# Designing an antibody against a Lentisphaerota glutaredoxin

The target is a glutaredoxin family protein from Lentisphaerota. Its binding site spans loops and helices, mixing nonpolar patches with charged side chains.

Target sequence: MLHVYGMKECPHCRNAIKWLDDHKVPYVYLEVADQPEPIVKKLIEVNGGTDWVVPTFEFIGKWIPGEVFDPVKFEERLILIGAYTNRR

Starting antibody Fv: VH: DVKLVESGGGLVKPGGSLKLSCAASGFTVSRFRMSWVRQTPEKRLEWVAIIRYDESEKYYSDSVKGRFTISRDNAKNTLYLQMSSLKSEDTAMYYCTRGGNFGPGPYSFLYWGQGTSVTVSS VL: DIQMTQSPASLSASVGETVTITCRASGNINNSLAWYQQKQGKSPQLLVYNAKNLADGVPSRFSGSGSGTQYSLKINSLQPEDFGSYYCQHSNSSSSTFGGGTKLEIK

Here is the predicted structure of the unmutated complex.
């Protein structure tokens, strides 16, 4: 299941969650401030080693680092990590 | 709700010391990069210090390096600024700040306290 | 360290006018720039981050632009609540630098 690491005040997190809801992608939302220290360290590592950035996504050990929300880029990245399939 | 409340400012003579506190609520200080920023009487904004969430890295502006120490107490959810060897040019309103940590980076100062005033004069 | 040169230092304008405030960085800052508004007696408030992104609750009459070393804040159709001081800011993981500020006054 896709893990969404976020913060409630983050507009890019809200936009990503709306996209996931609209496309019926199952996910677990995880507030970064509530996460154990090893998870926070992993989030920093995925985002370049200096600080954590949200939204950050994880699916079966594959990671998408934090960026400004872009629905086209987000869809492409979810397909790449196997979390979404665009079927016609 | 995120809230930052500074305290500990006051009047102090040159060469003196002062410790500022910033009580945080609505978030866990131990997860965030935090900063002190000051505003001079001339209304210039000057960055003072930054601390990484795990205290592994602390950075200071050249104007305060060697005189000021940023720290935190995670049990009290509180950020500190220990100021020593104070000079008249350290006179300012001191703000505690936290970044947003979203979009392309955590380095905008999204949350500010109301400030605590420090006056250094003879 | 990067230095930020902000202009103008002060600006008078009427309600309904459009104004532009500029910041120049001493080197390329790759859009790592923010804009703040400060009303008298209040703390600064974030308006724009990453050069172009509006913070939550900021009216769309505000816009940020620029790249490289040149950045601008534009305020369309000024409202009475827009008068105050404005600051640009560059920051990275280890330091931060503010522009000198712009005081925006009602004409």
């Amino acid at each position: 299941m896709l893990h969404v690491y976020g913060m409630k005040e983050c507009p890019h997190c809200r936009n990503a969650i709306k996209w996931l809801d609209d496309h019926k992608v199952p996910y677990v939302y995880l507030e970064v401030a509530d996460q154990p220290e090893p998870i926070v360290k992993k989030l920093i590592e995925v985002n370049g080693g200096t600080d954590w950035v949200v939204p950050t996504f994880e699916f079966i050990g594959k990671w998408i680092p934090g960026e400004v929300f872009d629905p086209v880029k987000f869809e492409e990245r979810l397909i790449l990590i196997g979390a979404y399939t665009n079927r016609r | 709700d995120v809230k930052l409340v500074e305290s500990g400012g006051g009047l102090v003579k040159p060469g003196g010391s002062l410790k500022l506190s910033c009580a945080a609520s609505g978030f866990t200080v131990s997860r965030f990069r935090m900063s002190w920023v000051r505003q001079t009487p001339e209304k210039r904004l000057e960055w003072v210090a930054i601390i990484r969430y795990d205290e592994s890295e602390k950075y200071y502006s050249d104007s305060v390096k060697g005189r000021f120490t940023i720290s935190r107490d995670n049990a009290k959810n509180t950020l500190y600024l220990q100021m020593s060897s104070l000079k008249s040019e350290d006179t300012a309103m001191y703000y505690c700040t936290r970044g947003g940590n979203f979009g392309p980076g955590p380095y905008s100062f999204l949350y500010w306290g109301q400030g605590t005033s420090v006056t250094v004069s003879s | 360290d990067i230095q930020m040169t902000q202009s103008p230092a002060s600006l008078s304008a009427s309600v309904g006018e459009t104004v532009t405030i500029t910041c120049r960085a001493s080197g390329n800052i790759n859009n790592s720039l923010a804009w703040y508004q400060q009303k008298q007696g209040k703390s600064p408030q974030l308006l724009v981050y990453n050069a172009k992104n509006l913070a939550d609750g900021v009216p769309s009459r505000f816009s940020g632009s620029g790249s490289g070393t040149q950045y601008s804040l534009k305020i369309n159709s000024l409202q009475p609540e827009d008068f105050g001081s404005y600051y640009c800011q560059h920051s990275n993981s280890s330091s931060s630098t503010f522009g000198g500020g712009t005081k925006l006054e009602i004409k």

Numbering is sequential along each chain. All structures and outcomes here are computed predictions, plausible but untested by experiment. The starting antibody serves as the first lead.

## The heavy-chain loops

Q: What happens with leucine in place of heavy-chain Arg52 and aspartate in place of Tyr53, both in CDR-H2?

A: The mutant scores far below the current lead. Tyr53 normally lies against target Val40 and Ile44 and hydrogen-bonds to Glu37, while Arg52 only grazes the surface. Aspartate probably suits this nonpolar and acidic patch poorly, but no reliable binding geometry emerges.

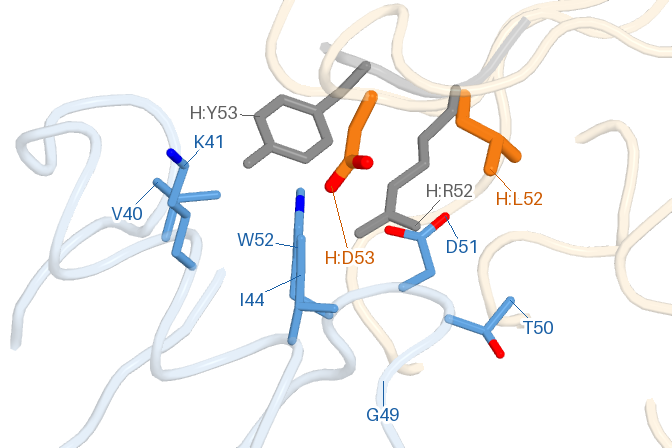
Heavy-chain Leu52 and Asp53 overlaid on the earlier pose near target Val40, Ile44 and Asp51, with old side chains gray, new ones orange and target residues blue. Each close-up shows one of several predicted models, with close polar atoms joined by dashes; the discussion ignores those that don't recur across predictions.

Q: What about tyrosine in place of heavy-chain Asp54 (CDR-H2) and leucine in place of Phe102 (CDR-H3)?

A: Predicted binding is reduced. Tyr54 meets target Glu37 more closely than aspartate does, but heavy-chain Arg31 and Tyr53 lose their polar bonds to it. Leu102 keeps target Met7 and Cys10 but misses Pro11. Neither substitution can be blamed alone.

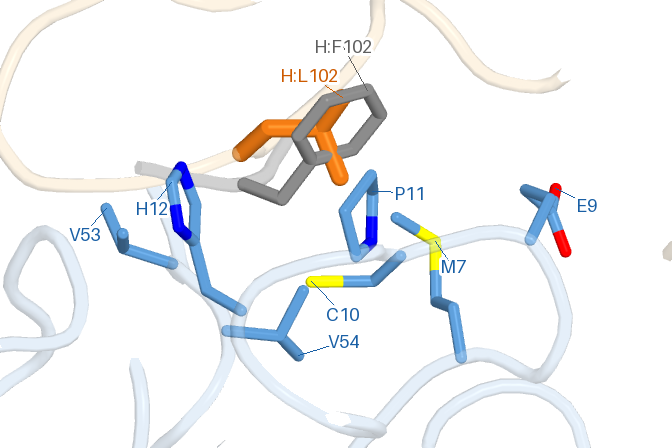
Leucine in place of heavy-chain Phe102, near target Met7, Cys10 and Pro11.

Q: How does serine in place of heavy-chain Arg31, in CDR-H1, fare?

A: It is predicted to be deleterious. The backbone hydrogen bond to target Trp52 survives, but contacts with Ala33, Gln35, Glu37 and Val40 disappear. Serine seems too short to reach them.

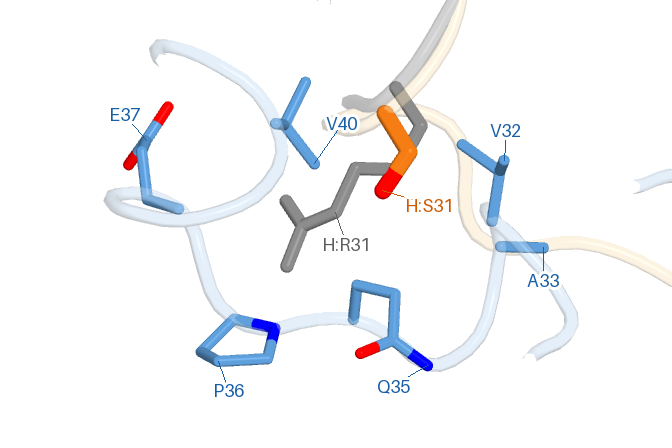
Serine in place of heavy-chain Arg31, near target Ala33 and Glu37.

Q: And histidine in place of heavy-chain Arg33, in the same loop?

A: Predicted binding is greatly reduced, leaving the antibody's placement uncertain. Arginine forms a salt bridge with target Asp51 and hydrogen-bonds to the Thr50 backbone. Histidine, shorter and mostly uncharged, probably cannot do the same.

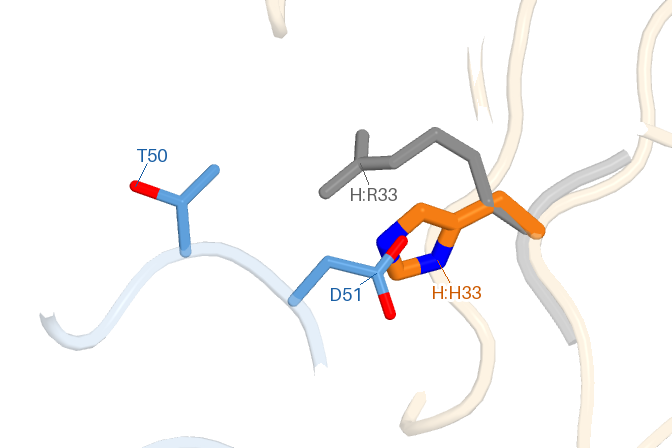
Heavy-chain His33 overlaid on the earlier pose, near target Thr50 and Asp51.

Q: What does glutamine in place of heavy-chain Phe102 do?

A: It is predicted to be roughly neutral, and the lead stands. Glutamine keeps target Cys10 but loses Met7 and Pro11, while heavy-chain Tyr107 gains a hydrogen bond to target Thr50. The polar bonds to target Glu37 vanish again, suggesting they are dispensable.

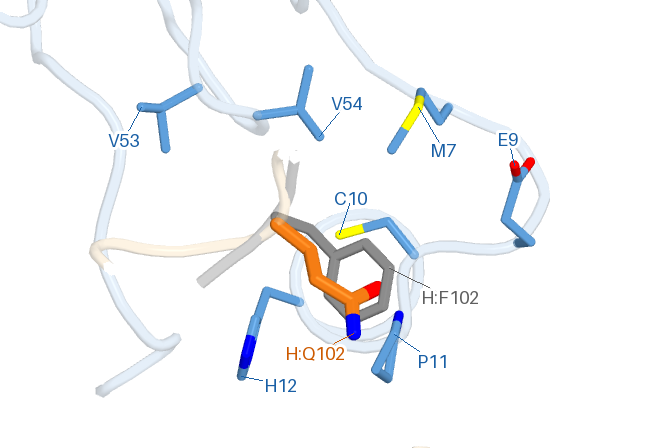
Glutamine in place of heavy-chain Phe102, near target Met7, Cys10 and Pro11.

Q: What about lysine in place of heavy-chain Thr28, in CDR-H1?

A: This mutant scores above the current lead and replaces it. Either side chain only brushes target Ala33. Heavy-chain Pro106 gains contact with target Val53, and heavy-chain Arg31 leaves target Val40. These shifts do not clearly explain the gain.

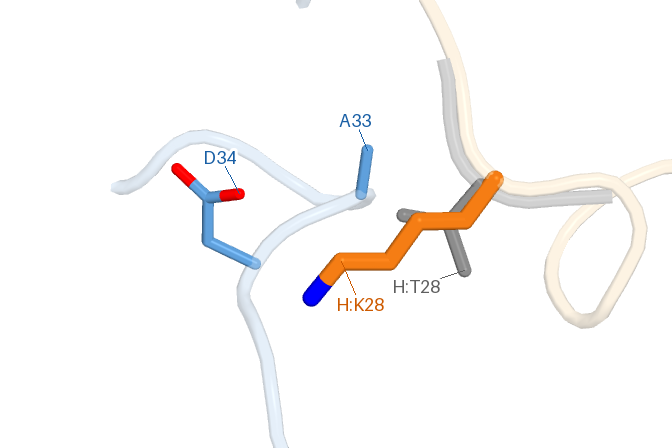
Lysine in place of heavy-chain Thr28, near target Ala33 and Asp34.

Q: What follows from serine in place of heavy-chain Arg31 with lysine in place of Tyr53?

A: The pair is predicted to be strongly deleterious, with no dependable pose. Removing both the long arginine beside target Ala33 and the ring covering Val40 and Ile44 plausibly strips this side of its packing.

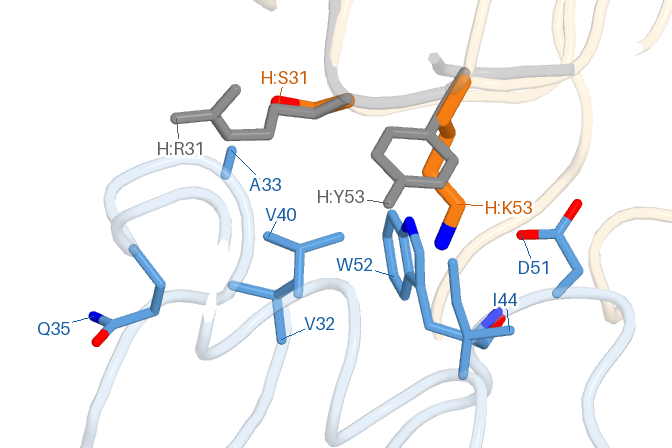
Heavy-chain Ser31 and Lys53 overlaid on the earlier pose, near target Ala33, Val40 and Ile44.

## Around CDR-H3 and the light chain

Q: How do glycine in place of heavy-chain Tyr111 (CDR-H3) and glutamate in place of light-chain Asp56 (CDR-L2) fare?

A: They score far below the current lead. Glutamate preserves the salt bridge to target Arg14, but glycine loses the hydrogen bond to target Glu9, and heavy-chain Asn101 releases target Trp52. Glycine may loosen the loop, though its effect is not isolated.

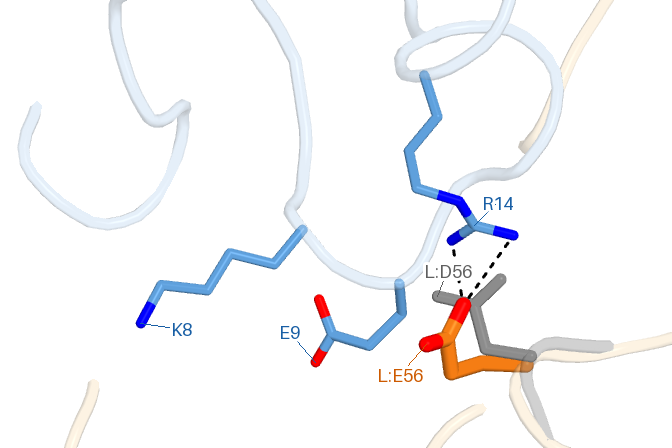
Glutamate in place of light-chain Asp56 near target Arg14, with the old binder overlaid on the new pose.

Q: What about tyrosine in place of heavy-chain Gly105 and valine in place of Tyr107, both in CDR-H3?

A: Predicted binding is reduced. Position 105 makes no lasting contact either way, and valine loses tyrosine's faint touch on target Thr50 and Asp51. Heavy-chain Pro106 leaves target Val53, perhaps because the loop changes shape.

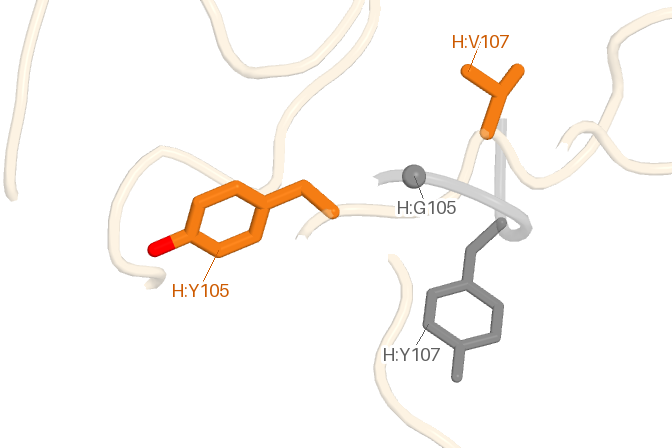
Heavy-chain Tyr105 and Val107, with the old binder overlaid on the new pose.

Q: What does tyrosine in place of light-chain Ser93, in CDR-L3, do?

A: Predicted binding is essentially unchanged, so serine stays. Both residues rest against target Thr50, and a new hydrogen bond to it from heavy-chain Tyr107 brings no evident advantage.

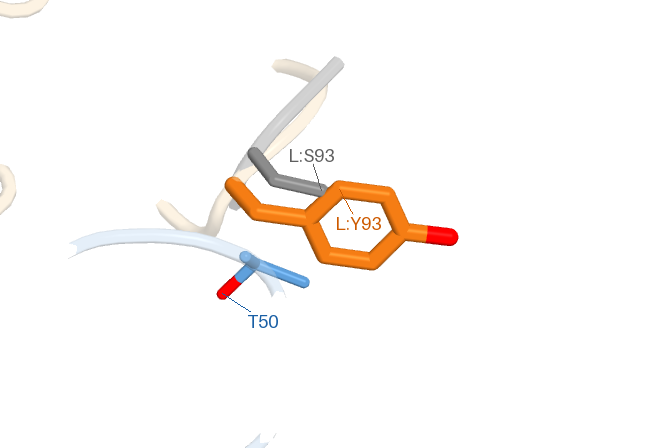
Tyrosine in place of light-chain Ser93, beside target Thr50.

Q: And histidine in place of heavy-chain Arg98 with isoleucine in place of Tyr107, both in CDR-H3?

A: Predicted binding is sharply reduced. Neither new residue holds the target, and heavy-chain Pro106 again leaves target Val53. Losing arginine's salt bridge to target Glu9 is a likely contributor.

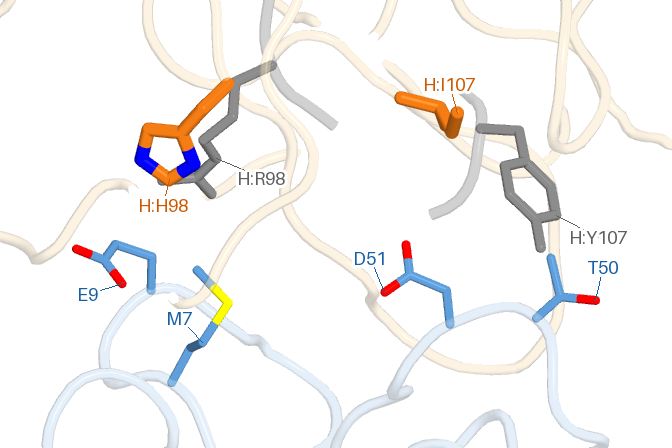
Heavy-chain His98 and Ile107, with target Glu9, Thr50 and Asp51.

## Around target Trp52 and His12

Q: What happens with isoleucine in place of heavy-chain Phe32 (CDR-H1) and leucine in place of Phe102?

A: The mutant scores below the current lead. Ile32 keeps target Trp52 but loses Met7 and Ala33, while Leu102 loses target Glu9 and Pro11. Smaller, branched side chains appear to fit less well here, though the neutral glutamine mutant shows that position 102 need not be aromatic.

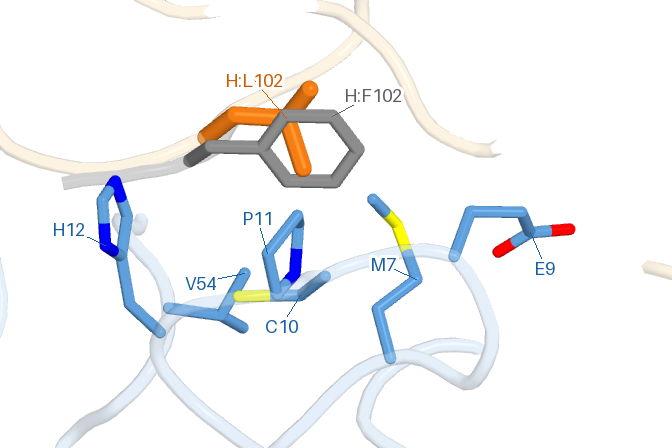
Leucine in place of heavy-chain Phe102, near target Glu9, Cys10 and Pro11.

Q: What about aspartate in place of heavy-chain Tyr53 with serine in place of light-chain framework Tyr49?

A: The combination is predicted to be strongly deleterious. Asp53 hydrogen-bonds to target Trp52 but abandons Val40 and Ile44 and approaches target Asp51, where repulsion is likely. Ser49 loses the hydrogen bond to target His12, although light-chain Asn53 supplies another.

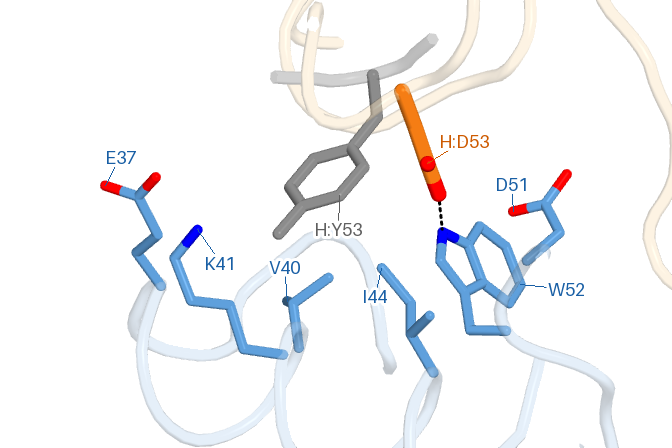
Aspartate in place of heavy-chain Tyr53, near target Ile44, Asp51 and Trp52.

Q: How do methionine in place of heavy-chain Arg31 and serine in place of Gly100 (CDR-H3) fare?

A: Predicted binding is improved, making this the current lead. Methionine trades polar bonds to target Gln35 and Glu37 for nonpolar contact with Val32 and Val40, keeping Ala33 and the backbone bond to Trp52. Position 100 still only skims target Met7. Either substitution could account for the gain.

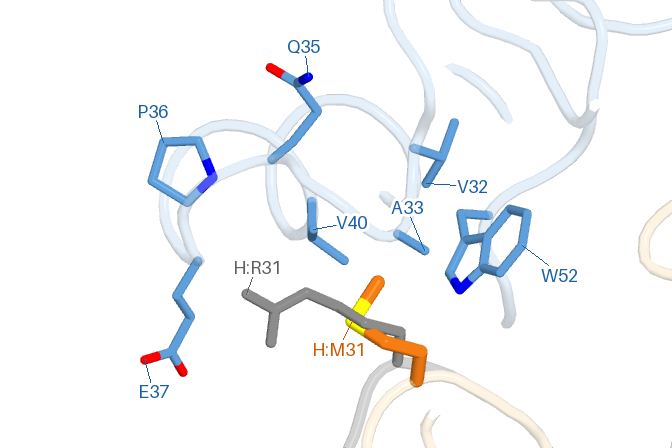
Methionine in place of heavy-chain Arg31, near target Val32, Ala33 and Val40.

Q: What follows from arginine in place of heavy-chain Met31 with serine in place of Arg52?

A: The pair is predicted to be beneficial and is kept. Arg31 gives up target Val32 and Val40 and regains the Gln35 backbone, without the Glu37 salt bridge. Ser52 drops marginal contacts with target Ile44, Gly49 and Thr50. Heavy-chain Phe32 and Pro104 gain packing against target Ala33 and His12, respectively. Less bulk at position 52 may let the loops settle, but that substitution is never tested alone.

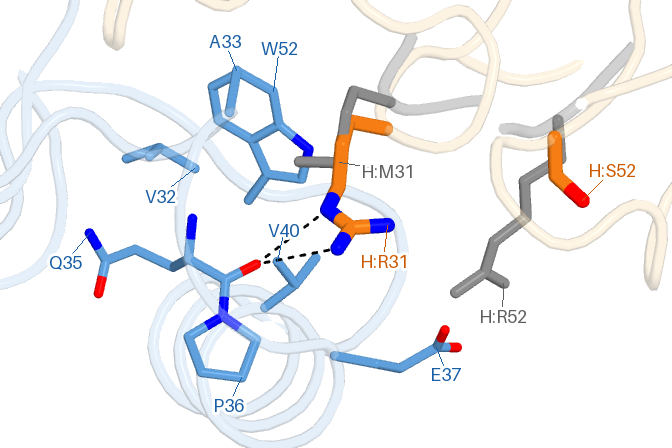
Heavy-chain Arg31 and Ser52, with target Ala33, Gln35 and Trp52.

## The whole interface

This last mutant is the best overall and scores far above the start. It carries heavy-chain lysine in place of Thr28, serine in place of Arg52 and serine in place of Gly100.

Final antibody: VH: DVKLVESGGGLVKPGGSLKLSCAASGFKVSRFRMSWVRQTPEKRLEWVAIISYDESEKYYSDSVKGRFTISRDNAKNTLYLQMSSLKSEDTAMYYCTRGSNFGPGPYSFLYWGQGTSVTVSS VL: DIQMTQSPASLSASVGETVTITCRASGNINNSLAWYQQKQGKSPQLLVYNAKNLADGVPSRFSGSGSGTQYSLKINSLQPEDFGSYYCQHSNSSSSTFGGGTKLEIK

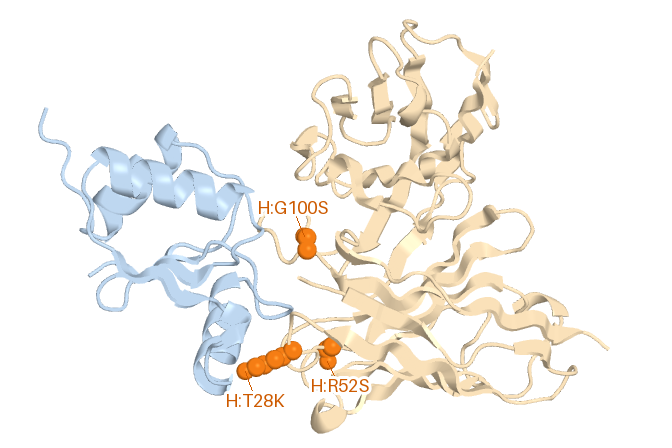
The final complex, with the target pale blue, the binder pale orange and side chains that differ from the start as orange spheres.

The predictions favor complementary charges: heavy-chain Arg33 and Arg98 facing target Asp51 and Glu9, and an acidic light-chain residue 56 facing target Arg14. They also favor aromatic rings at heavy-chain 32, against target Met7, Ala33 and Trp52, and at heavy-chain 53, against target Val40 and Ile44. Much of this evidence comes from paired substitutions.

On the heavy chain, the predictions prefer lysine at 28, a long side chain at 31 and, tentatively, serines at 52 and 100. They favor preserving the shape of CDR-H3, whose Asn101 and Gly103 backbones pair with target Val54. They argue against a short side chain at heavy-chain 31, histidine for either salt-bridging arginine, a charge at heavy-chain 53, and removing the CDR-H3 tyrosines.